# Side-chain replacements in a minibinder against Csl4

The target is the exosome complex component Csl4 from Archaeoglobus fulgidus.

Target sequence: MRFVMPGDRIGSAEEYVKGEGVYEEGGELFAAVAGKLIIKDRVAKVESISPIPEIVKGDVVLGRVVDLRNSIALIEVSSKKGENRGPSNRGIGILHVSNVDEGYVKEISEAVGYLDILKARVIGDNLRLSTKEEEMGVLRALCSNCKTEMVREGDILKCPECGRVEKRKISTDYGKGEW

Starting binder sequence: NEIIRRLLKSLFHANAKYYEVADAEDLDYEKITIYYNMIQSVLRDLFMVMSEEQKQGLIAYLKRRGLPMQVNIFKNQ

Co-folded model of the target and the binder:
């Protein structure tokens, strides 16, 4: 019984069929998670020591922006609507700039900011997200200058401490404190 | 120790792969998710096995490298 770490090589994709917890790169199979390696009927599976709860297409989720890249934001999903309030990470959502608003958005940073709390709909595999719907989008944002919670004024957010104005795709539920 | 060394090696590998795929022109959403989850998993494991002195050393290193996502993941264990 072999315990593996993420990134450990398991074997050749010619010898095994990848199962859960295993990914393929360059004809080789690797562990995606830490856990027990199980090979049965030539299927290589890693049984995770920390399983992630399932979130599916159509769910409405609450999350926090944890990384901003060129065309995507990574969203740490904390819960889905109608689920109990667990403290732990439920998975990583991916919000592409084309899915932030109905209209054209040039840069993802025009719609979301680092550490924003947002509400989004799951629109595809790998927790792909959308904030196009009016009720989706940013629920709370901190001023990038002074970290004060910004206040909604029409279509913009304004820092009450320093007066900085920032744009977001603002949810109709912004600032209500309930998600 | 040997477990910490292996975990750090895994972290550096996952970091490199994550930024390669997350900044690519053609996005591979499956691999982005895989490499992010690897980073998170390895940081959680490091938190569980490191001494407090070692944890502070890693935090300082990650801050020095400009890796706030990893700092946040690690500190929030």
């Amino acid at each position: 019984m072999r315990f593996v770490m993420p990134g450990d090589r398991i074997g050749s994709a010619e010898e095994y069929v990848k199962g859960e917890g295993v990914y393929e790169e360059g004809g080789e199979l690797f562990a995606a998670v830490a856990g027990k390696l199980i090979i049965k009927d030539r299927v290589a599976k890693v049984e995770s020591i920390s399983p992630i709860p399932e979130i599916v297409k159509g769910d409405v989720v609450l999350g926090r922006v944890v990384d901003l890249r060129n065309s995507i934001a990574l969203i740490e999903v904390s819960s889905k609507k109608g689920e109990n309030r667990g403290p732990s990470n439920r998975g990583i959502g991916i919000l592409h700039v084309s899915n932030v608003d109905e209209g054209y958005v040039k840069e993802i940073s025009e719609a979301v900011g680092y550490l924003d709390i947002l509400k989004a709909r799951v629109i595809g595999d790998n927790l792909r997200l959308s904030t196009k719907e009016e009720e989706m989008g940013v629920l709370r944002a901190l001023c990038s200058n002074c970290k004060t919670e910004m206040v909604r004024e029409g279509d913009i957010l304004k820092c009450p401490e320093c007066g900085r104005v920032e744009k977001r795709k603002i949810s109709t539920d912004y600032g209500k404190g309930e998600w | 120790n040997e477990i910490i060394r292996r975990l750090l090696k895994s972290l550096f590998h996952a970091n490199a792969k994550y930024y390669e795929v997350a900044d690519a022109e053609d996005l591979d959403y499956e691999k982005i998710t895989i490499y992010y989850n690897m980073i998170q998993s390895v940081l959680r494991d490091l938190f569980m096995v490191m001494s407090e002195e070692q944890k502070q050393g890693l935090i300082a290193y990650l801050k020095r490298r400009g890796l706030p996502m990893q700092v946040n993941i690690f500190k929030n264990q």

Every structure and binding outcome here comes from prediction, and none has been measured.

Round 1. The binder replacement Tyr36→Met underperforms the starting design in silico. On helix 2, the tyrosine lies against a hydrophobic patch formed by target Val66, Leu74 and Ile92. Methionine keeps the latter two but misses Val66, and binder Ile32 and Thr33 also lose contacts with the patch. A flexible chain may cover this surface less well than a broad ring. The start remains the incumbent, the best design so far.

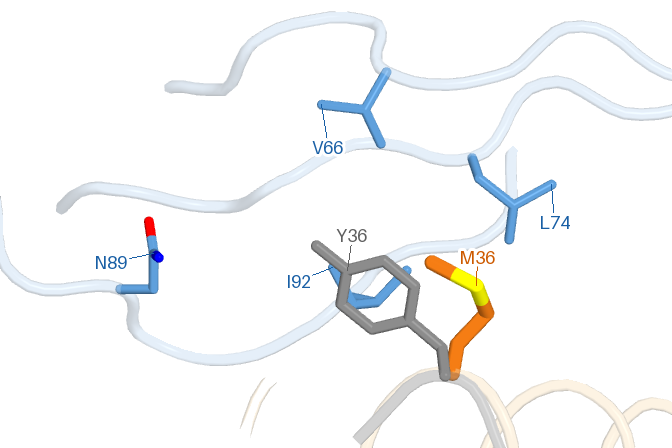
Tyr36→Met, with the old side chain in gray, the new one in orange, and target Val66, Leu74, Asn89 and Ile92 in blue. The close-ups each come from a single predicted structure, whose polar contacts are dashed; a bond that most other predictions lack is treated as absent in the text.

Round 2. With Asn72→Ile on helix 4, predicted affinity is lower. The asparagine only grazes target Arg64 and Tyr114, and isoleucine finds no lasting partner. The binder shifts on the target, and its Met69 leaves target Asp67. A short, branched hydrophobic residue seems a poor match for this partly polar site, and it is dropped.

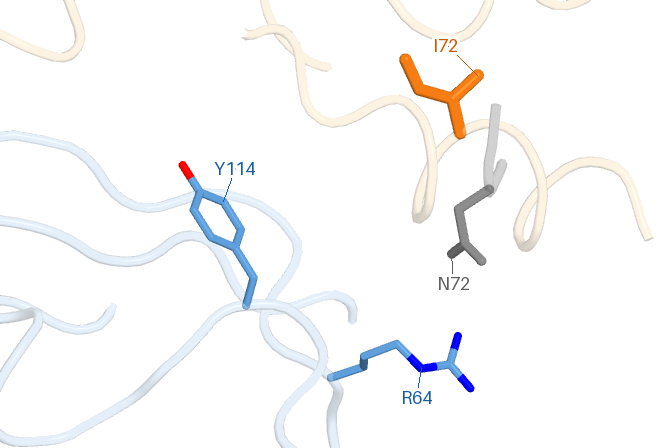
Asn72→Ile beside target Arg64 and Tyr114.

Round 3. Gln40→Tyr and Asn72→Tyr enter together, and computed binding goes up. On helix 2, Tyr40 rests against target Asn89, which glutamine hardly reached. Tyr72 hydrogen-bonds to target Arg64 and Glu76 and also lies against Val66 and Leu115, a mixed surface that plausibly suits a ring tipped with a hydroxyl. Neither replacement can be credited alone, and both pass into the new incumbent.

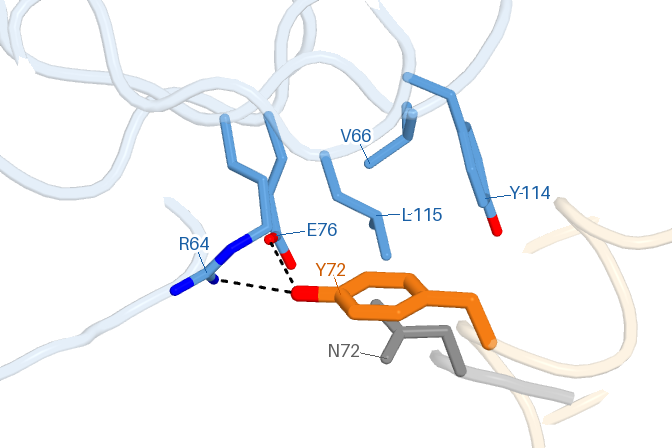
Asn72→Tyr among target Arg64, Val66, Glu76, Tyr114 and Leu115.

Round 4. Pairing Tyr40→Lys with Lys63→Glu leaves predicted affinity about the same. Lys40 keeps the contact with target Asn89 and adds a salt bridge to target Glu76, while position 63 on helix 3 has no stable target partner either way. The bridge may only repay the cost of taking its charges out of water. The incumbent stands.

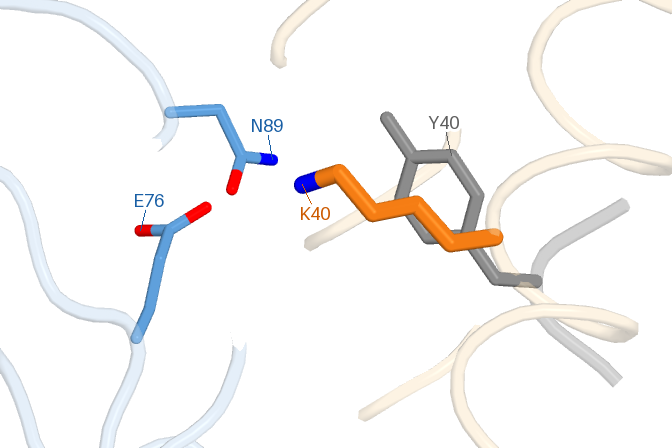
Tyr40→Lys with target Glu76 and Asn89.

Round 5. Tyr18→Ile on helix 1 performs on a par with the incumbent in silico. Isoleucine gives up the tyrosine's hydrogen bond to target Asp67 and its contact with target Leu74. Binder Tyr19 now bonds to Asp67 instead, which may cushion the loss. Tyr18 is retained.

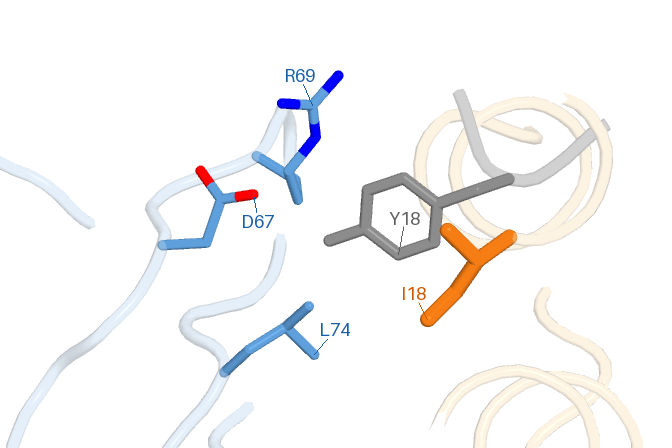
Tyr18→Ile near target Asp67, Arg69 and Leu74.

Round 6. After Tyr19→Arg and Val21→Ala, both on helix 1, computed binding holds steady. A ring that leaned on target Arg69 becomes a like charge close to it, and position 21 stays clear of the target. Repulsion might be expected, but a flexible arginine may be screened by solvent. Neither replacement is kept.

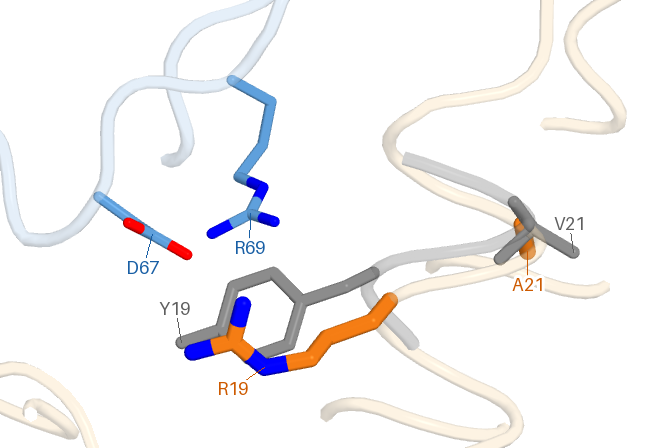
Tyr19→Arg and Val21→Ala with target Asp67 and Arg69.

Round 7. Asp45→Met with Tyr72→Asn makes little difference to predicted affinity. On helix 2, aspartate only brushed target Met5, whereas methionine settles against target Pro6 and Ala34. Meanwhile, Asn72 forfeits the hydrogen bonds to target Arg64 and Glu76, along with the ring's packing. A gain at one site may cancel a loss at the other. The incumbent is unchanged.

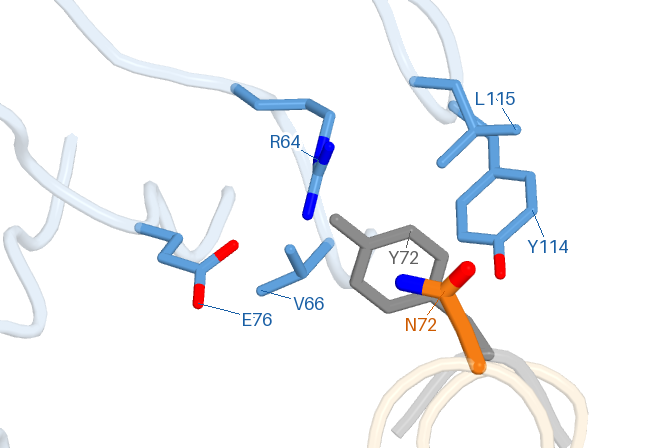
Tyr72→Asn among target Arg64, Val66, Glu76, Tyr114 and Leu115.

Round 8. Combining Tyr19→Glu and Tyr36→Met roughly matches the incumbent in silico. Glu19 exchanges ring packing on target Arg69 for a salt bridge, and Met36 preserves the contacts with target Leu74 and Ile92. The bridge could offset a cost from methionine. Alternatively, that cost could be smaller than in round 1, since Tyr36 in this incumbent already lacks the contact with target Val66. The pair is set aside.

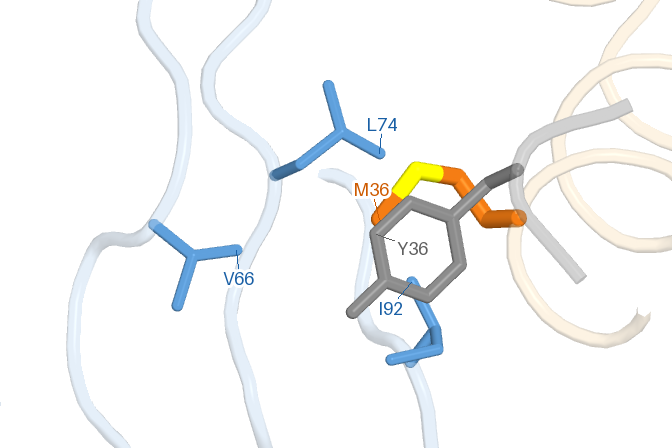
Tyr36→Met beside target Val66, Leu74 and Ile92.

Round 9. Tyr40→Phe outperforms the incumbent in silico. Both rings lie against target Asn89, while elsewhere binder Ile34 picks up target Ala32 and binder Glu30 loses a salt bridge to target Lys18. Removing the hydroxyl thus changes little locally, and the contacts offer no clear explanation. Phe40 is carried forward.

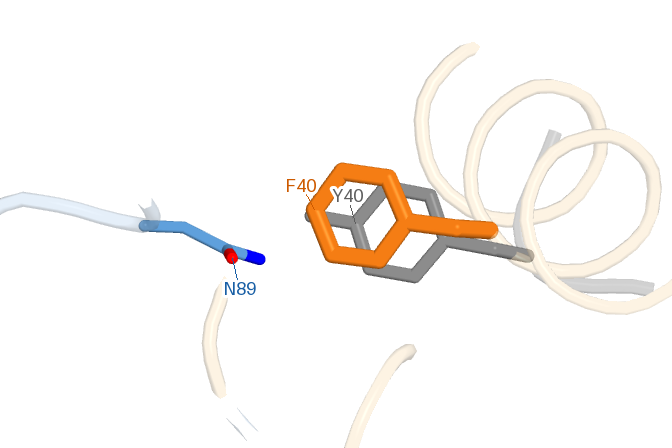
Tyr40→Phe next to target Asn89.

Round 10. With Met38→Ile on helix 2, computed binding is essentially unmoved. Methionine touches target Pro6, Tyr23 and Ala32, while isoleucine holds on to Pro6 and trades the others for Gly7. This spot appears to accept either hydrophobic shape. Met38 stays.

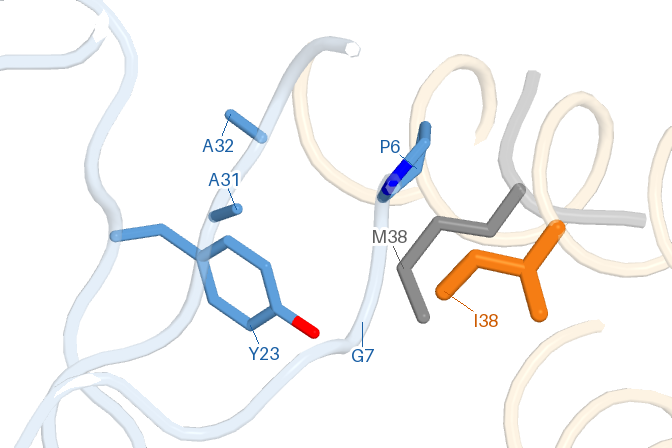
Met38→Ile with target Pro6, Gly7, Tyr23, Ala31 and Ala32.

Round 11. For Tyr29→Gln on helix 2, predicted affinity is far lower. The tyrosine spans target Ile94, Asn126 and Arg128, but glutamine reaches only Ile94. The binder also changes position, and its Asp23, Ile32 and Ile34 lose contacts with target Asn70, Ile72 and Tyr23, respectively. The ring probably anchors this end of the interface, and the incumbent keeps it.

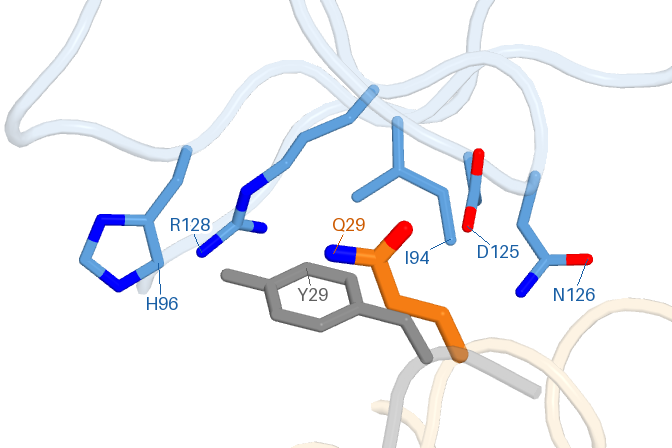
Tyr29→Gln among target Ile94, His96, Asp125, Asn126 and Arg128.

Round 12. When Ser10→Thr accompanies Asp45→Met, computed binding goes up slightly. On helix 1, threonine sits against target Pro6, which serine only skimmed. Met45 meets target Met5 and Ala34, where aspartate had no consistent partner, and binder Ser41 gains a hydrogen bond to the Ala34 backbone. Added nonpolar surface may suit this patch, though the share of each replacement is unknown. Both join the incumbent.

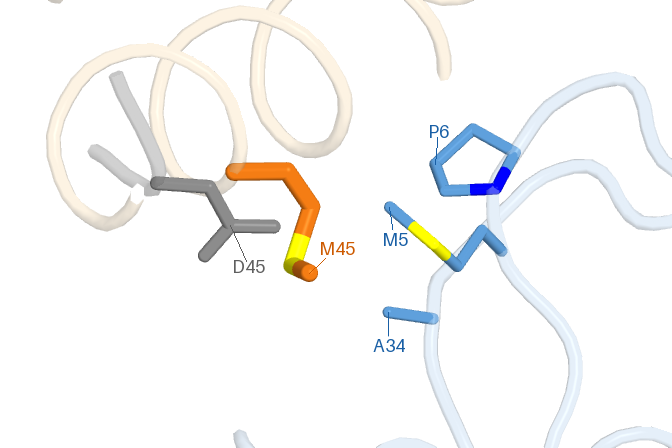
Asp45→Met beside target Met5, Pro6 and Ala34.

Round 13. Tyr19→Glu plus Ile34→Thr comes out about level in silico. Unlike the tyrosine, Glu19 scarcely reaches target Arg69, and this time it forms no salt bridge. On helix 2, Thr34 loosens the contact isoleucine made with target Tyr23. These losses suggest that neither original side chain is essential. The incumbent remains.

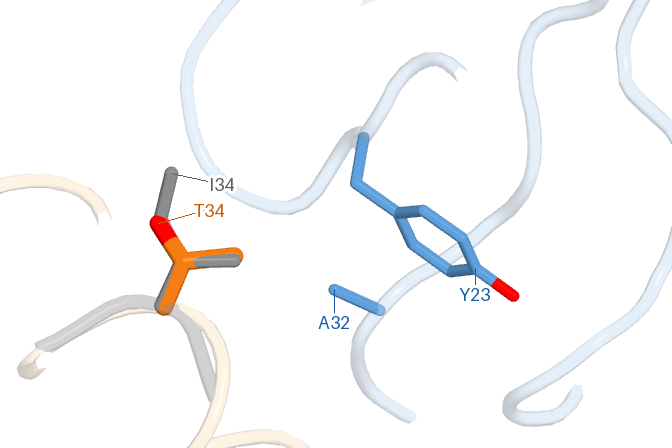
Ile34→Thr near target Tyr23 and Ala32.

Round 14. With Met45→Trp and Tyr72→Val, computed binding goes down. Tryptophan retains target Met5 and Ala34 and adds Phe3, although nearby binder Ser41 and Arg44 lose their hydrogen bonds to the target. Valine surrenders the tyrosine's contacts with target Arg64, Val66, Glu76 and Pro87. That loss is a plausible cause, but the bulk of tryptophan may contribute too. Both are discarded.

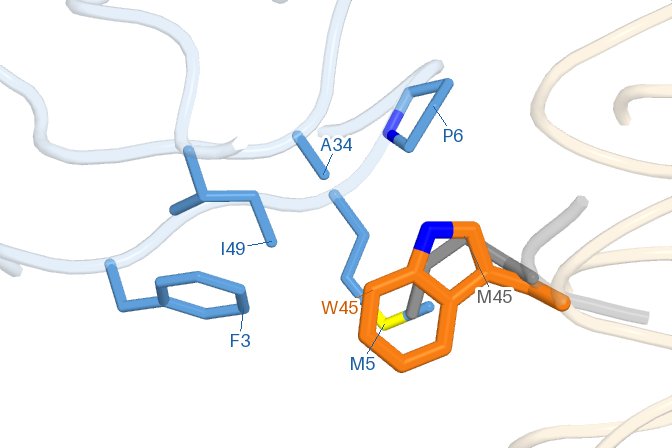
Met45→Trp among target Phe3, Met5, Pro6, Ala34 and Ile49.

Round 15. Arg44→Gln on helix 2 and Pro68→Lys on helix 4 leave predicted affinity much as it was. Gln44 maintains the hydrogen bond to target Ser50. Lys68, like proline, lies against target Tyr114 and makes a backbone hydrogen bond with it. The new residues appear to do the same jobs as the old, and neither is adopted.

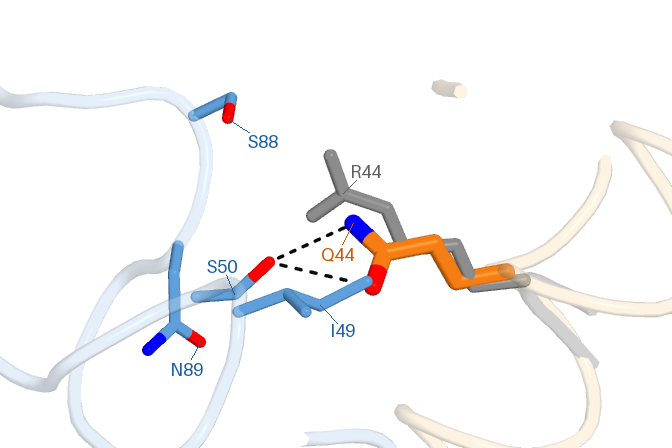
Arg44→Gln with target Ile49, Ser50, Ser88 and Asn89.

Round 16. Phe40→Tyr performs about as well as the incumbent in silico. Phenylalanine here rests on target Pro87 and Ser88, whereas tyrosine touches and hydrogen-bonds to target Asn89. Binder Ser41 and Arg44 lose hydrogen bonds, perhaps balancing the new one. The advantage of phenylalanine in round 9 therefore seems to depend on its surroundings. Phe40 stays.

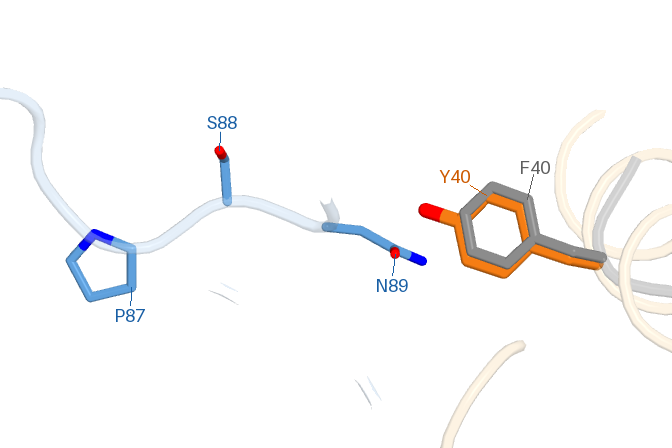
Phe40→Tyr beside target Pro87, Ser88 and Asn89.

The best design overall is the incumbent from round 12, which differs from the start by Ser10→Thr, Gln40→Phe, Asp45→Met and Asn72→Tyr. Its predicted affinity is far higher than that of the start, and its interface is modelled with confidence.

Final binder sequence: NEIIRRLLKTLFHANAKYYEVADAEDLDYEKITIYYNMIFSVLRMLFMVMSEEQKQGLIAYLKRRGLPMQVYIFKNQ

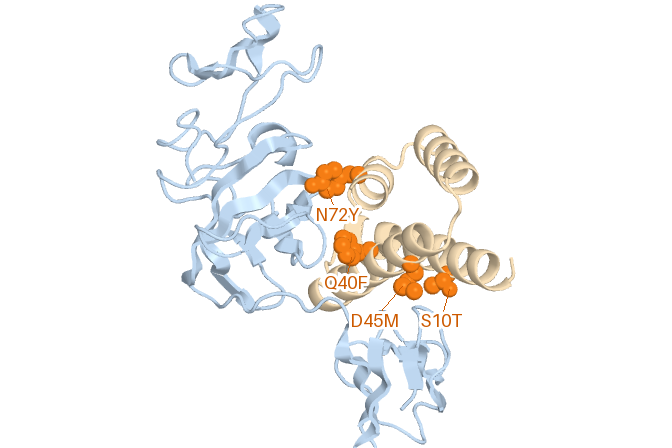
The whole final complex, with the target in pale blue, the binder in pale orange and the side chains that differ from the start as orange spheres.

Against Csl4, the predictions favor aromatic side chains laid across the target's strands. The clearest case is binder Tyr29, over target Ile94, Asn126 and Arg128. Binder Tyr36 is the safer choice over target Leu74 and Ile92, although methionine is tolerated in one combination. Binder Tyr72 offers both packing and hydrogen bonds to target Arg64 and Glu76, but its support comes only from paired replacements, and one pair removes it without a net cost.

Along the target's loops, the models favor a ring at binder position 40, with phenylalanine equal to or better than tyrosine. They mildly favor binder Thr10 and Met45 together, against target Met5, Pro6 and Ala34. Binder positions 18, 19, 34, 38, 44 and 68 touch the target yet tolerate the alternatives tried.

The predictions argue against trading the ring at binder position 29 for glutamine, and against short, branched hydrophobic residues at 72. New salt bridges from positions 19 and 40 bring no net computed gain in the pairs tested, so covering the target's surface with well-fitting side chains looks more useful than adding charge.